The target is a DUF3060 domain-containing protein from Sphingomonadaceae.

Target sequence: MMLICTVLATATLSGASAAQTTFEGAGQESRLDCDGGEAHITGASNRITVDGPCELLSVEGAGNIVSVDLSAKSAIRVVGSSNRITWRAPEKARPRISSTGAGNSIRRAQ

Starting minibinder sequence: SSEEVEVSVRDGIVELRIGGEVVRAPASSRPIRVVVRALLSGELSEEQRESTGRALLEFLRRAAAAAQQ

All structures and outcomes here are model predictions, and none has been measured experimentally.

The starting design is the first parent, the design a variant is built on and compared with. Its Ala38, in helix 1, grazes target Ala26 and Ala44. In helix 2, Ala55 packs and forms a backbone hydrogen bond with target Ser81, while Phe59 lies against target Gly80, Ser81 and Gly101. What does A38L/A55Y/F59L do?

Prediction: The variant ranks far worse and has no reliable pose. Enlarging two alanines may crowd the interface, but the replacements cannot be judged separately.

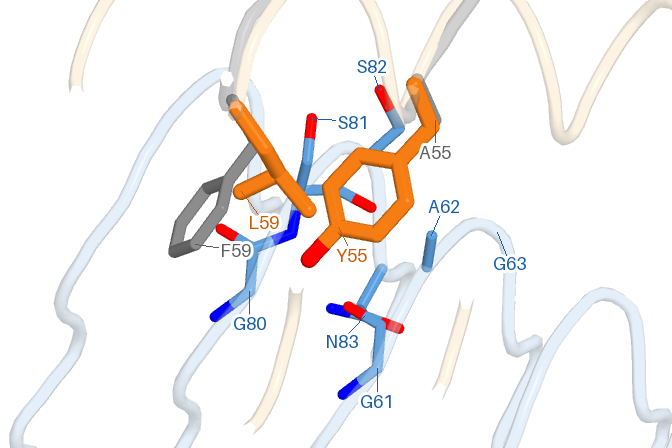
A55Y and F59L, overlaid on the parent's pose near target Gly80, Ser81 and Ser82, with old side chains gray, new ones orange and target residues blue. Only one of the repeated predictions is pictured each time, with dashes for its possible hydrogen bonds; a bond that most other predictions lack is treated as absent in the text.

Binder Glu43, in a loop, brushes target Ala26 and Gln28. How does E43D compare?

Prediction: The ranking is essentially unchanged, and the parent stays. Aspartate keeps the charge and still brushes target Ala26, so shortening this marginal side chain seems to matter little.

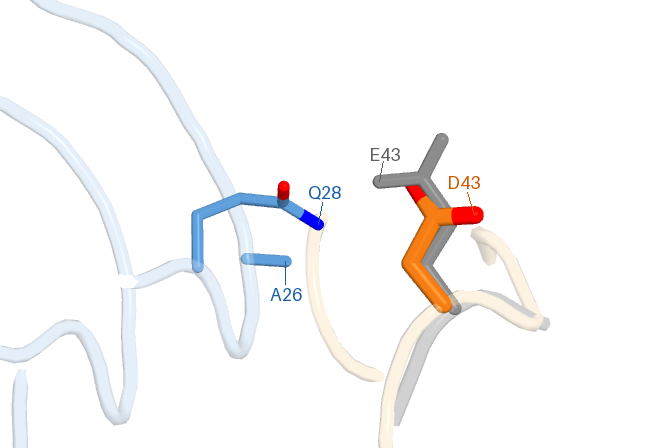
E43D beside target Ala26 and Gln28.

What if A38H alone alters the binder alanine that lightly touches target Ala26 and Ala44?

Prediction: The modelled interaction gets weaker, and the binder cannot be placed with confidence. There may be too little room for a ring, which would also fit the earlier variant carrying leucine here.

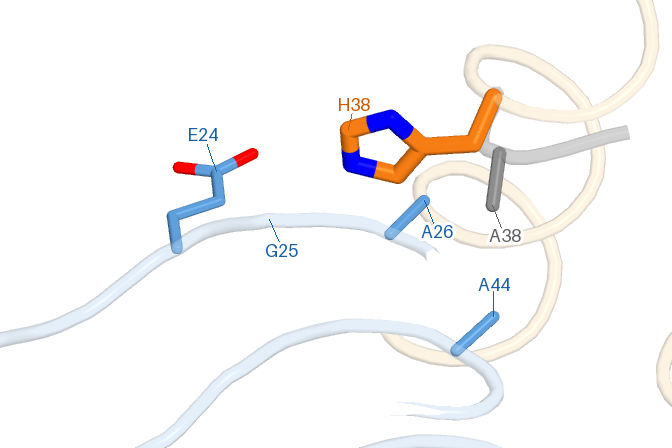
A38H near target Glu24, Ala26 and Ala44.

Binder Arg62, in helix 2, rests on target Ala102. What follows from R62A?

Prediction: It is computed to be favorable, and the variant becomes the parent. The alanine only skims target Ala102, so contacts do not explain the gain. Perhaps a long, charged side chain with no salt bridge to the target costs more than it contributes.

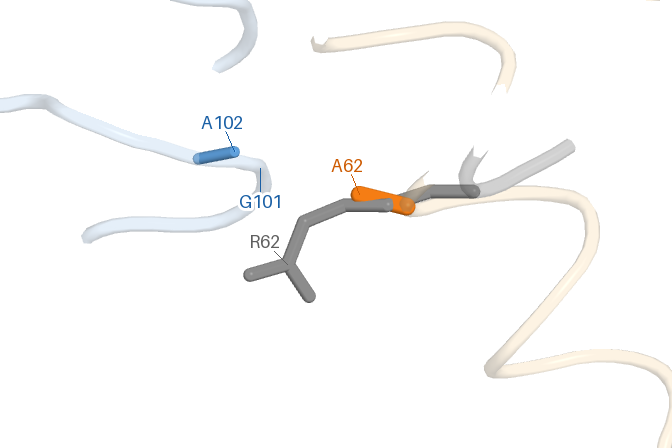
R62A beside target Gly101 and Ala102.

Binder Arg37, in helix 1, forms a salt bridge with target Glu24. In helix 2, Gln48 packs against target Ser45, and Glu58 grazes target Ser81 and Ala102. How does R37N/Q48E/E58Y fare?

Prediction: Binding is predicted to be greatly impaired. Glu48 still meets target Ser45, and Tyr58 lies on target Ala102 and Gly103, but Asn37 has no lasting contact and binder Phe59 leaves target Gly101. The lost salt bridge is a plausible cause, though not an isolated one.

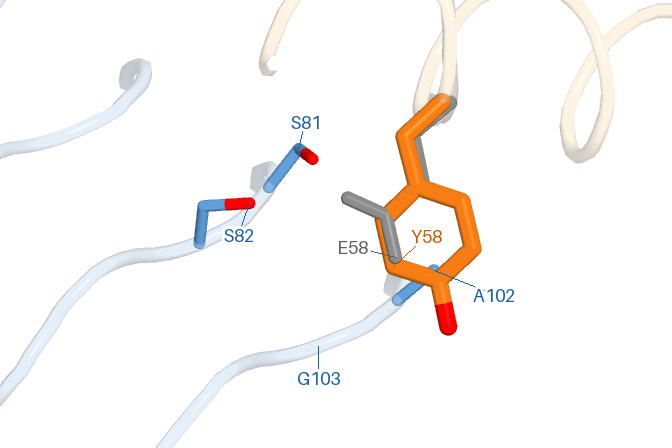
E58Y among target Ser81, Ser82, Ala102 and Gly103.

Does E58Q, which removes the charge from the binder residue skimming target Ser81 and Ala102, make a difference?

Prediction: It ranks about level with the parent and is not kept. Gln58 hydrogen-bonds to target Ser81 and Ser82 and packs against Ala102. These bonds may merely take the place of bonds to water.

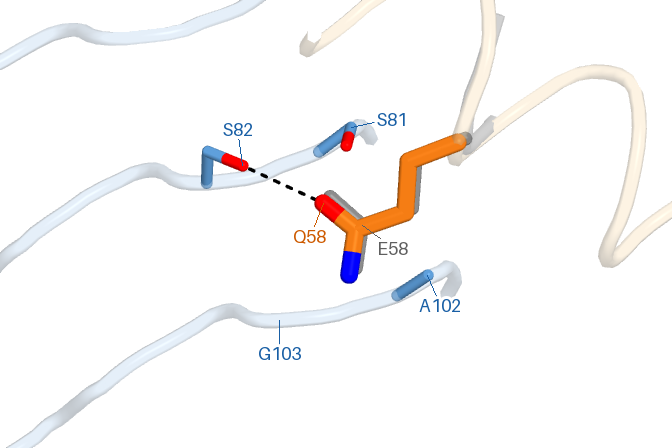
E58Q with target Ser81, Ser82 and Ala102.

Binder Pro31, in helix 1, sits against target Val79. What is the effect of P31M?

Prediction: The modelled interaction gets stronger, making this the new parent. Met31 spreads over target Glu60, Gly61, Val79 and Gly80 and forms a backbone hydrogen bond with Glu60, against which binder Arg30 now also packs. A flexible, nonpolar chain probably suits the space that the glycines leave open, and methionine has the backbone NH that proline lacks.

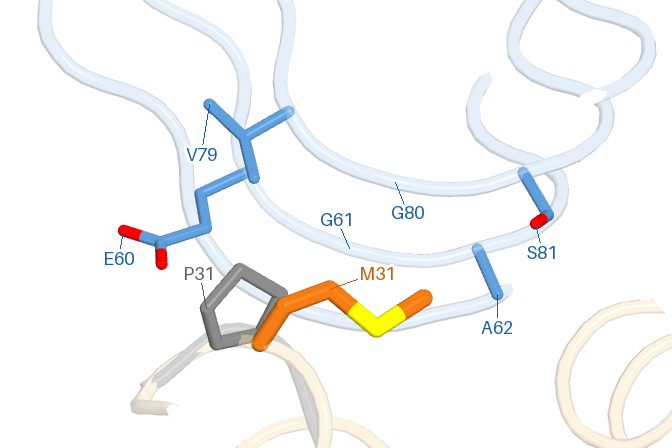
P31M with target Glu60, Gly61, Val79 and Gly80.

Binder Glu43 brushes target Ala26 and Gln28, and Thr52, in helix 2, hydrogen-bonds to target Ser45. Binder Phe59 covers target Gly80 and Gly101, with a backbone hydrogen bond to Ser81. What happens with E43R/T52I/F59K?

Prediction: This combination is computed to be highly unfavorable, with no dependable pose. Losing the threonine hydroxyl, trading a ring for a charge, or reversing the loop's charge could each contribute.

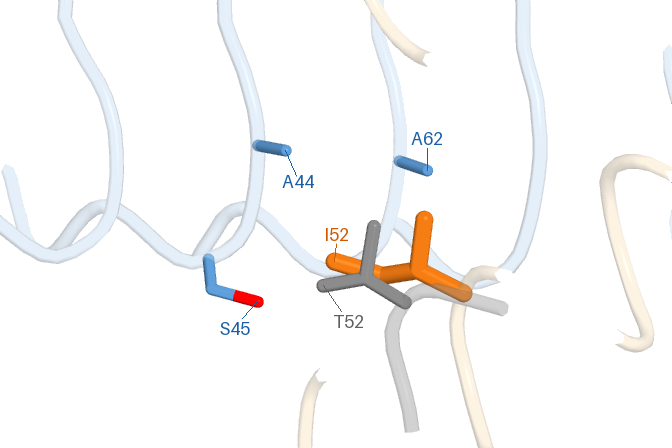
T52I near target Ala44, Ser45 and Ala62.

In the current parent, Glu58 hydrogen-bonds to target Ser82 and rests on Ala102. What does E58Q do in this setting?

Prediction: There is no appreciable change, so the parent stands. Glutamine keeps the same contacts, and binder Thr52 now touches target Ala44. Position 58 appears to accept acid and amide alike.

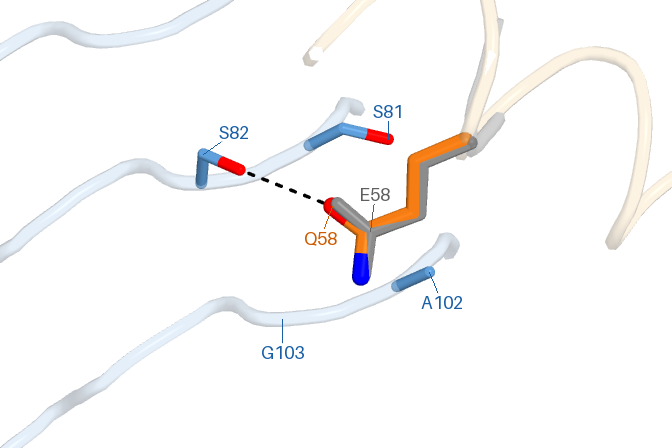
E58Q next to target Ser82 and Ala102.

Binder Arg37 pairs with target Glu24, binder Ala55 packs and hydrogen-bonds with target Ser81, and binder Ala62 skims target Ala102. Where does R37Y/A55I/A62F rank?

Prediction: It ranks much worse. Ile55 meets target Ala62 and Ser82, but neither new ring finds a stable partner. Binder Arg30 loses its packing on target Glu60, Met31 its bond to that residue, and Val35 its contact with target Gly61. Helix 1 seems to loosen, possibly for want of the salt bridge.

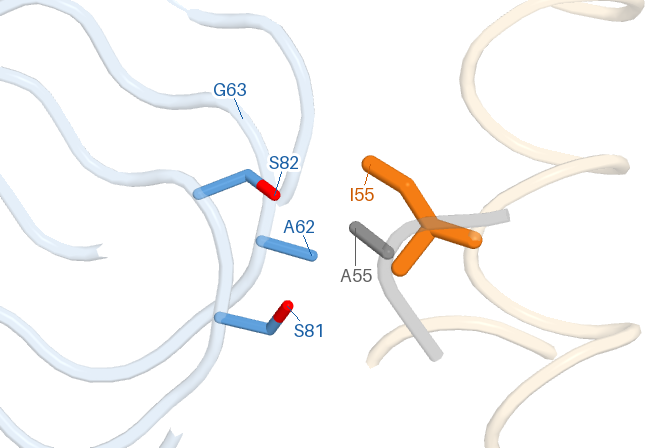
A55I among target Ala62, Gly63, Ser81 and Ser82.

In helix 2, Ala55 contacts target Ser81, Glu58 contacts target Ser82 and Ala102, and Phe59 contacts target Gly80, Ser81 and Gly101. What comes of A55Q/E58Q/F59Y?

Prediction: The set is predicted to improve binding and is carried forward. Gln55 retains the backbone bond to target Ser81, packs against target Ala62 and Ser82, and hydrogen-bonds to the backbone of target Gly63. Gln58 bonds to both serines, while Tyr59 stays over target Gly80 and Gly101. Amides plausibly suit these loops, which offer hydroxyls and exposed backbone. E58Q alone was neutral, hinting at positions 55 and 59, but neither can be credited individually.

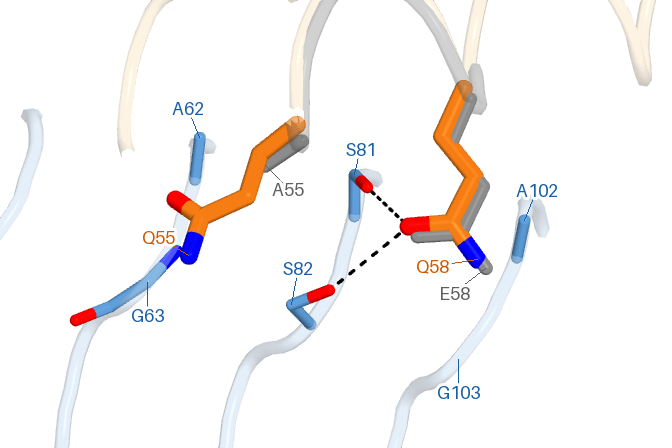
A55Q and E58Q with target Ala62, Gly63, Ser81, Ser82 and Ala102.

Binder Met31 lies across target Glu60, Gly61, Val79 and Gly80. How does M31R compare?

Prediction: The modelled interaction gets much weaker, and no trustworthy pose emerges. Although target Glu60 is close, arginine would probably put its charge on a patch that prefers nonpolar cover.

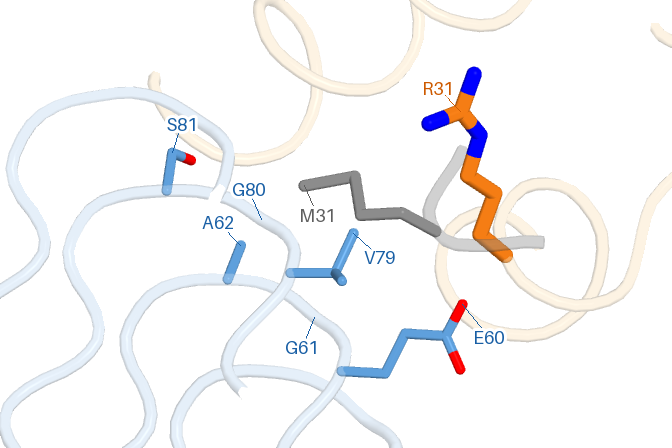
M31R near target Glu60, Gly61, Val79 and Gly80.

Binder Met31 covers that same patch, Ala38 grazes target Ala26 and Ala44, and Gln48 leans on target Ser45. What about M31Q/A38M/Q48K?

Prediction: The variant ranks far below the parent, its placement uncertain. A polar residue at 31 and bulk at 38 both echo earlier setbacks, but their shares, and that of Lys48, are unknown.

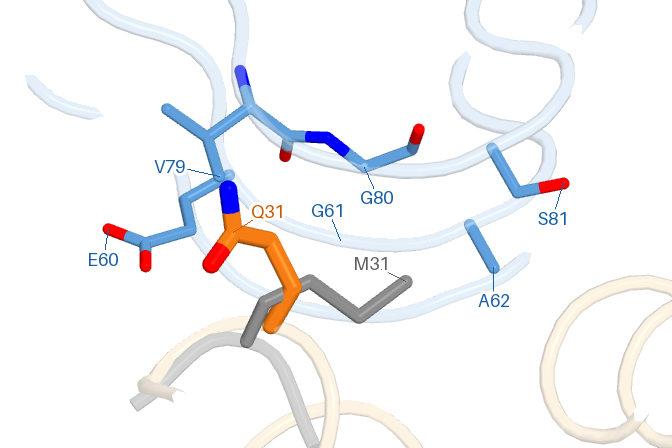
M31Q, overlaid on the parent's pose near target Glu60, Gly61 and Val79.

Binder Leu44, in the loop between helices 1 and 2, packs against target Ala26. What does L44A do?

Prediction: It is computed to be strongly unfavorable. Binder Ala44 makes no persistent contact, and the pose shifts. Binder Arg30 switches its salt bridge from target Glu60 to Glu24, Met31 loses its bond to Glu60, and Val34 and Val35 pick up target Glu24 and Gly43, respectively. The leucine likely holds the binder in register.

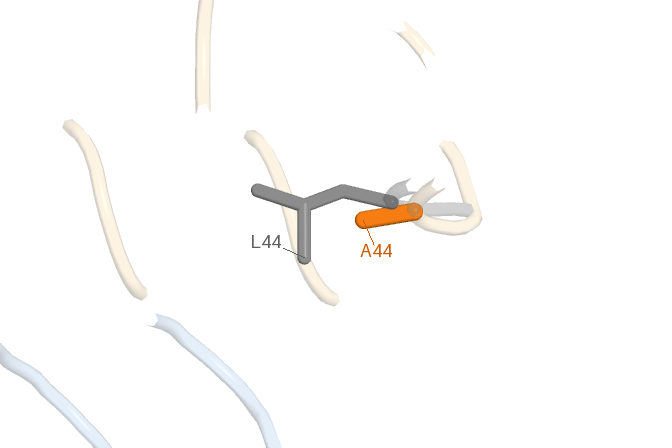
L44A, with the parent superimposed on the variant's pose and no target residue near enough to draw.

Binder Met31 spans target Glu60, Gly61, Val79 and Gly80, Leu44 rests on target Ala26, and Gln58 bonds to target Ser81 and Ser82. How does M31Y/L44I/Q58W fare?

Prediction: Modelled binding is severely impaired, and the pose is unresolved. Rigid rings and a differently branched loop residue may fit poorly, though no single replacement can be blamed.

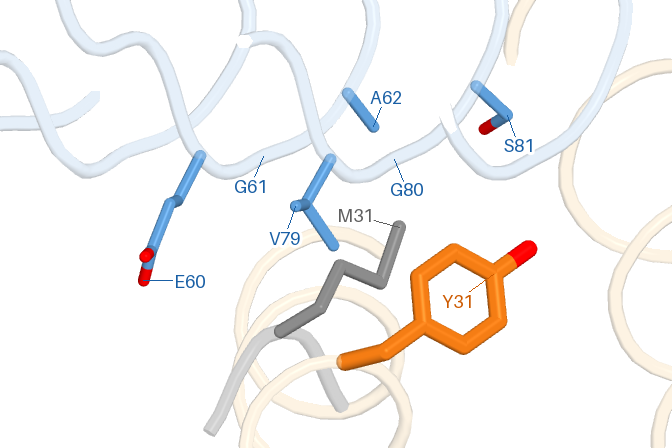
M31Y near target Glu60, Gly61, Val79 and Gly80.

Binder Val34, in helix 1, packs against target Thr42 and Gly43, Arg37 pairs with target Glu24, and Glu43 brushes target Ala26 and Gln28. What results from V34Q/R37S/E43K?

Prediction: The ranking is far worse. Gln34 hydrogen-bonds to target Glu24 and still touches Thr42, Ser37 has no consistent partner, and Lys43 remains marginal. Binder Thr52 reaches target Ala44, but Arg30's packing and Met31's bond with target Glu60 disappear. The new hydrogen bond apparently cannot offset the losses.

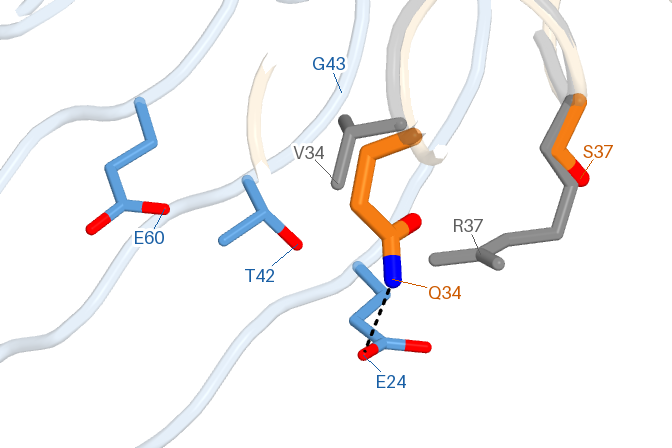
V34Q and R37S with target Glu24, Thr42, Gly43 and Glu60.

Binder Val35, in helix 1, packs against target Gly61 and Ala62, Arg37 pairs with target Glu24, and Tyr59 covers target Gly80 and Gly101. What is the effect of V35I/R37Y/Y59F?

Prediction: The modelled interaction weakens greatly. Ile35 keeps only target Ala62, Tyr37 finds no lasting contact, and Phe59 moves to target Ser81. Binder Glu43 settles on target Ala26, but Met31 and Gln55 lose their hydrogen bonds. The missing salt bridge is again a suspect, though Arg37 is never replaced alone.

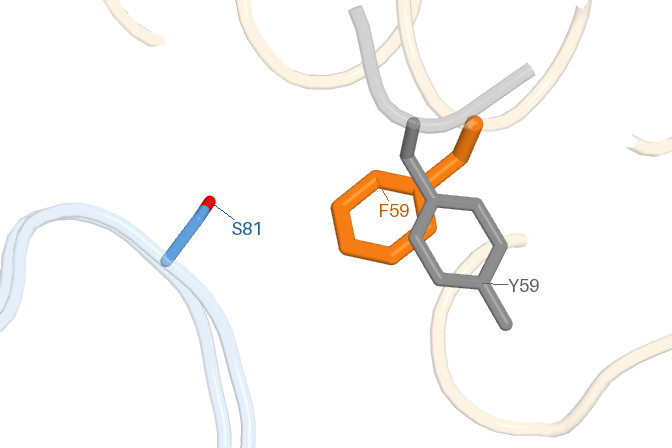
Y59F beside target Ser81, with the parent superimposed on the variant's pose.

The best design overall carries P31M/A55Q/E58Q/F59Y/R62A. It ranks far better than the start, and its interface is predicted with confidence.

Best design: SSEEVEVSVRDGIVELRIGGEVVRAPASSRMIRVVVRALLSGELSEEQRESTGRQLLQYLRAAAAAAQQ

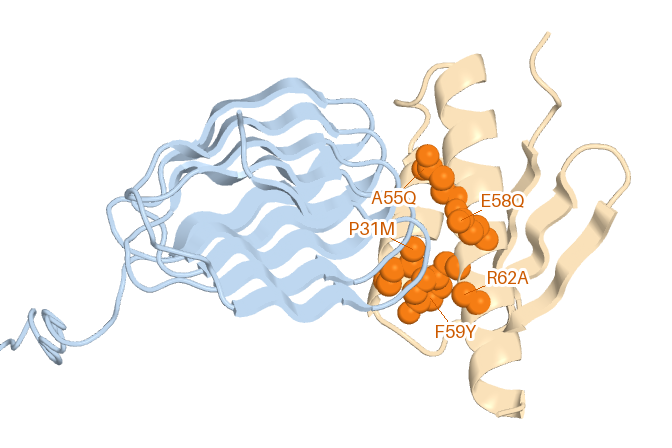
The whole final complex, with the target pale blue, the binder pale orange and side chains that differ from the start as orange spheres.

On this surface rich in glycine, alanine and serine, the predictions favor close nonpolar packing supported by salt bridges and hydrogen bonds. In binder helix 1, they favor methionine at 31 over target Gly61, Val79 and Gly80. The best design also retains valines at 34 and 35 against the target strands, and arginines at 30 and 37 for target Glu60 and Glu24. In the binder loop, leucine at 44 is favored for covering target Ala26, while position 43 accepts either acid.

In helix 2, Gln48 and Thr52 are retained against target Ser45. The predictions favor Gln55, Gln58 and Tyr59 as a set, with the amides bonding to the target's loops and the ring lying over its glycines, and they prefer alanine to arginine at 62.

They argue against charge at binder position 31, bulk at 38 and trimming Leu44. Giving up Arg37 also looks risky, although that evidence comes only from combined replacements.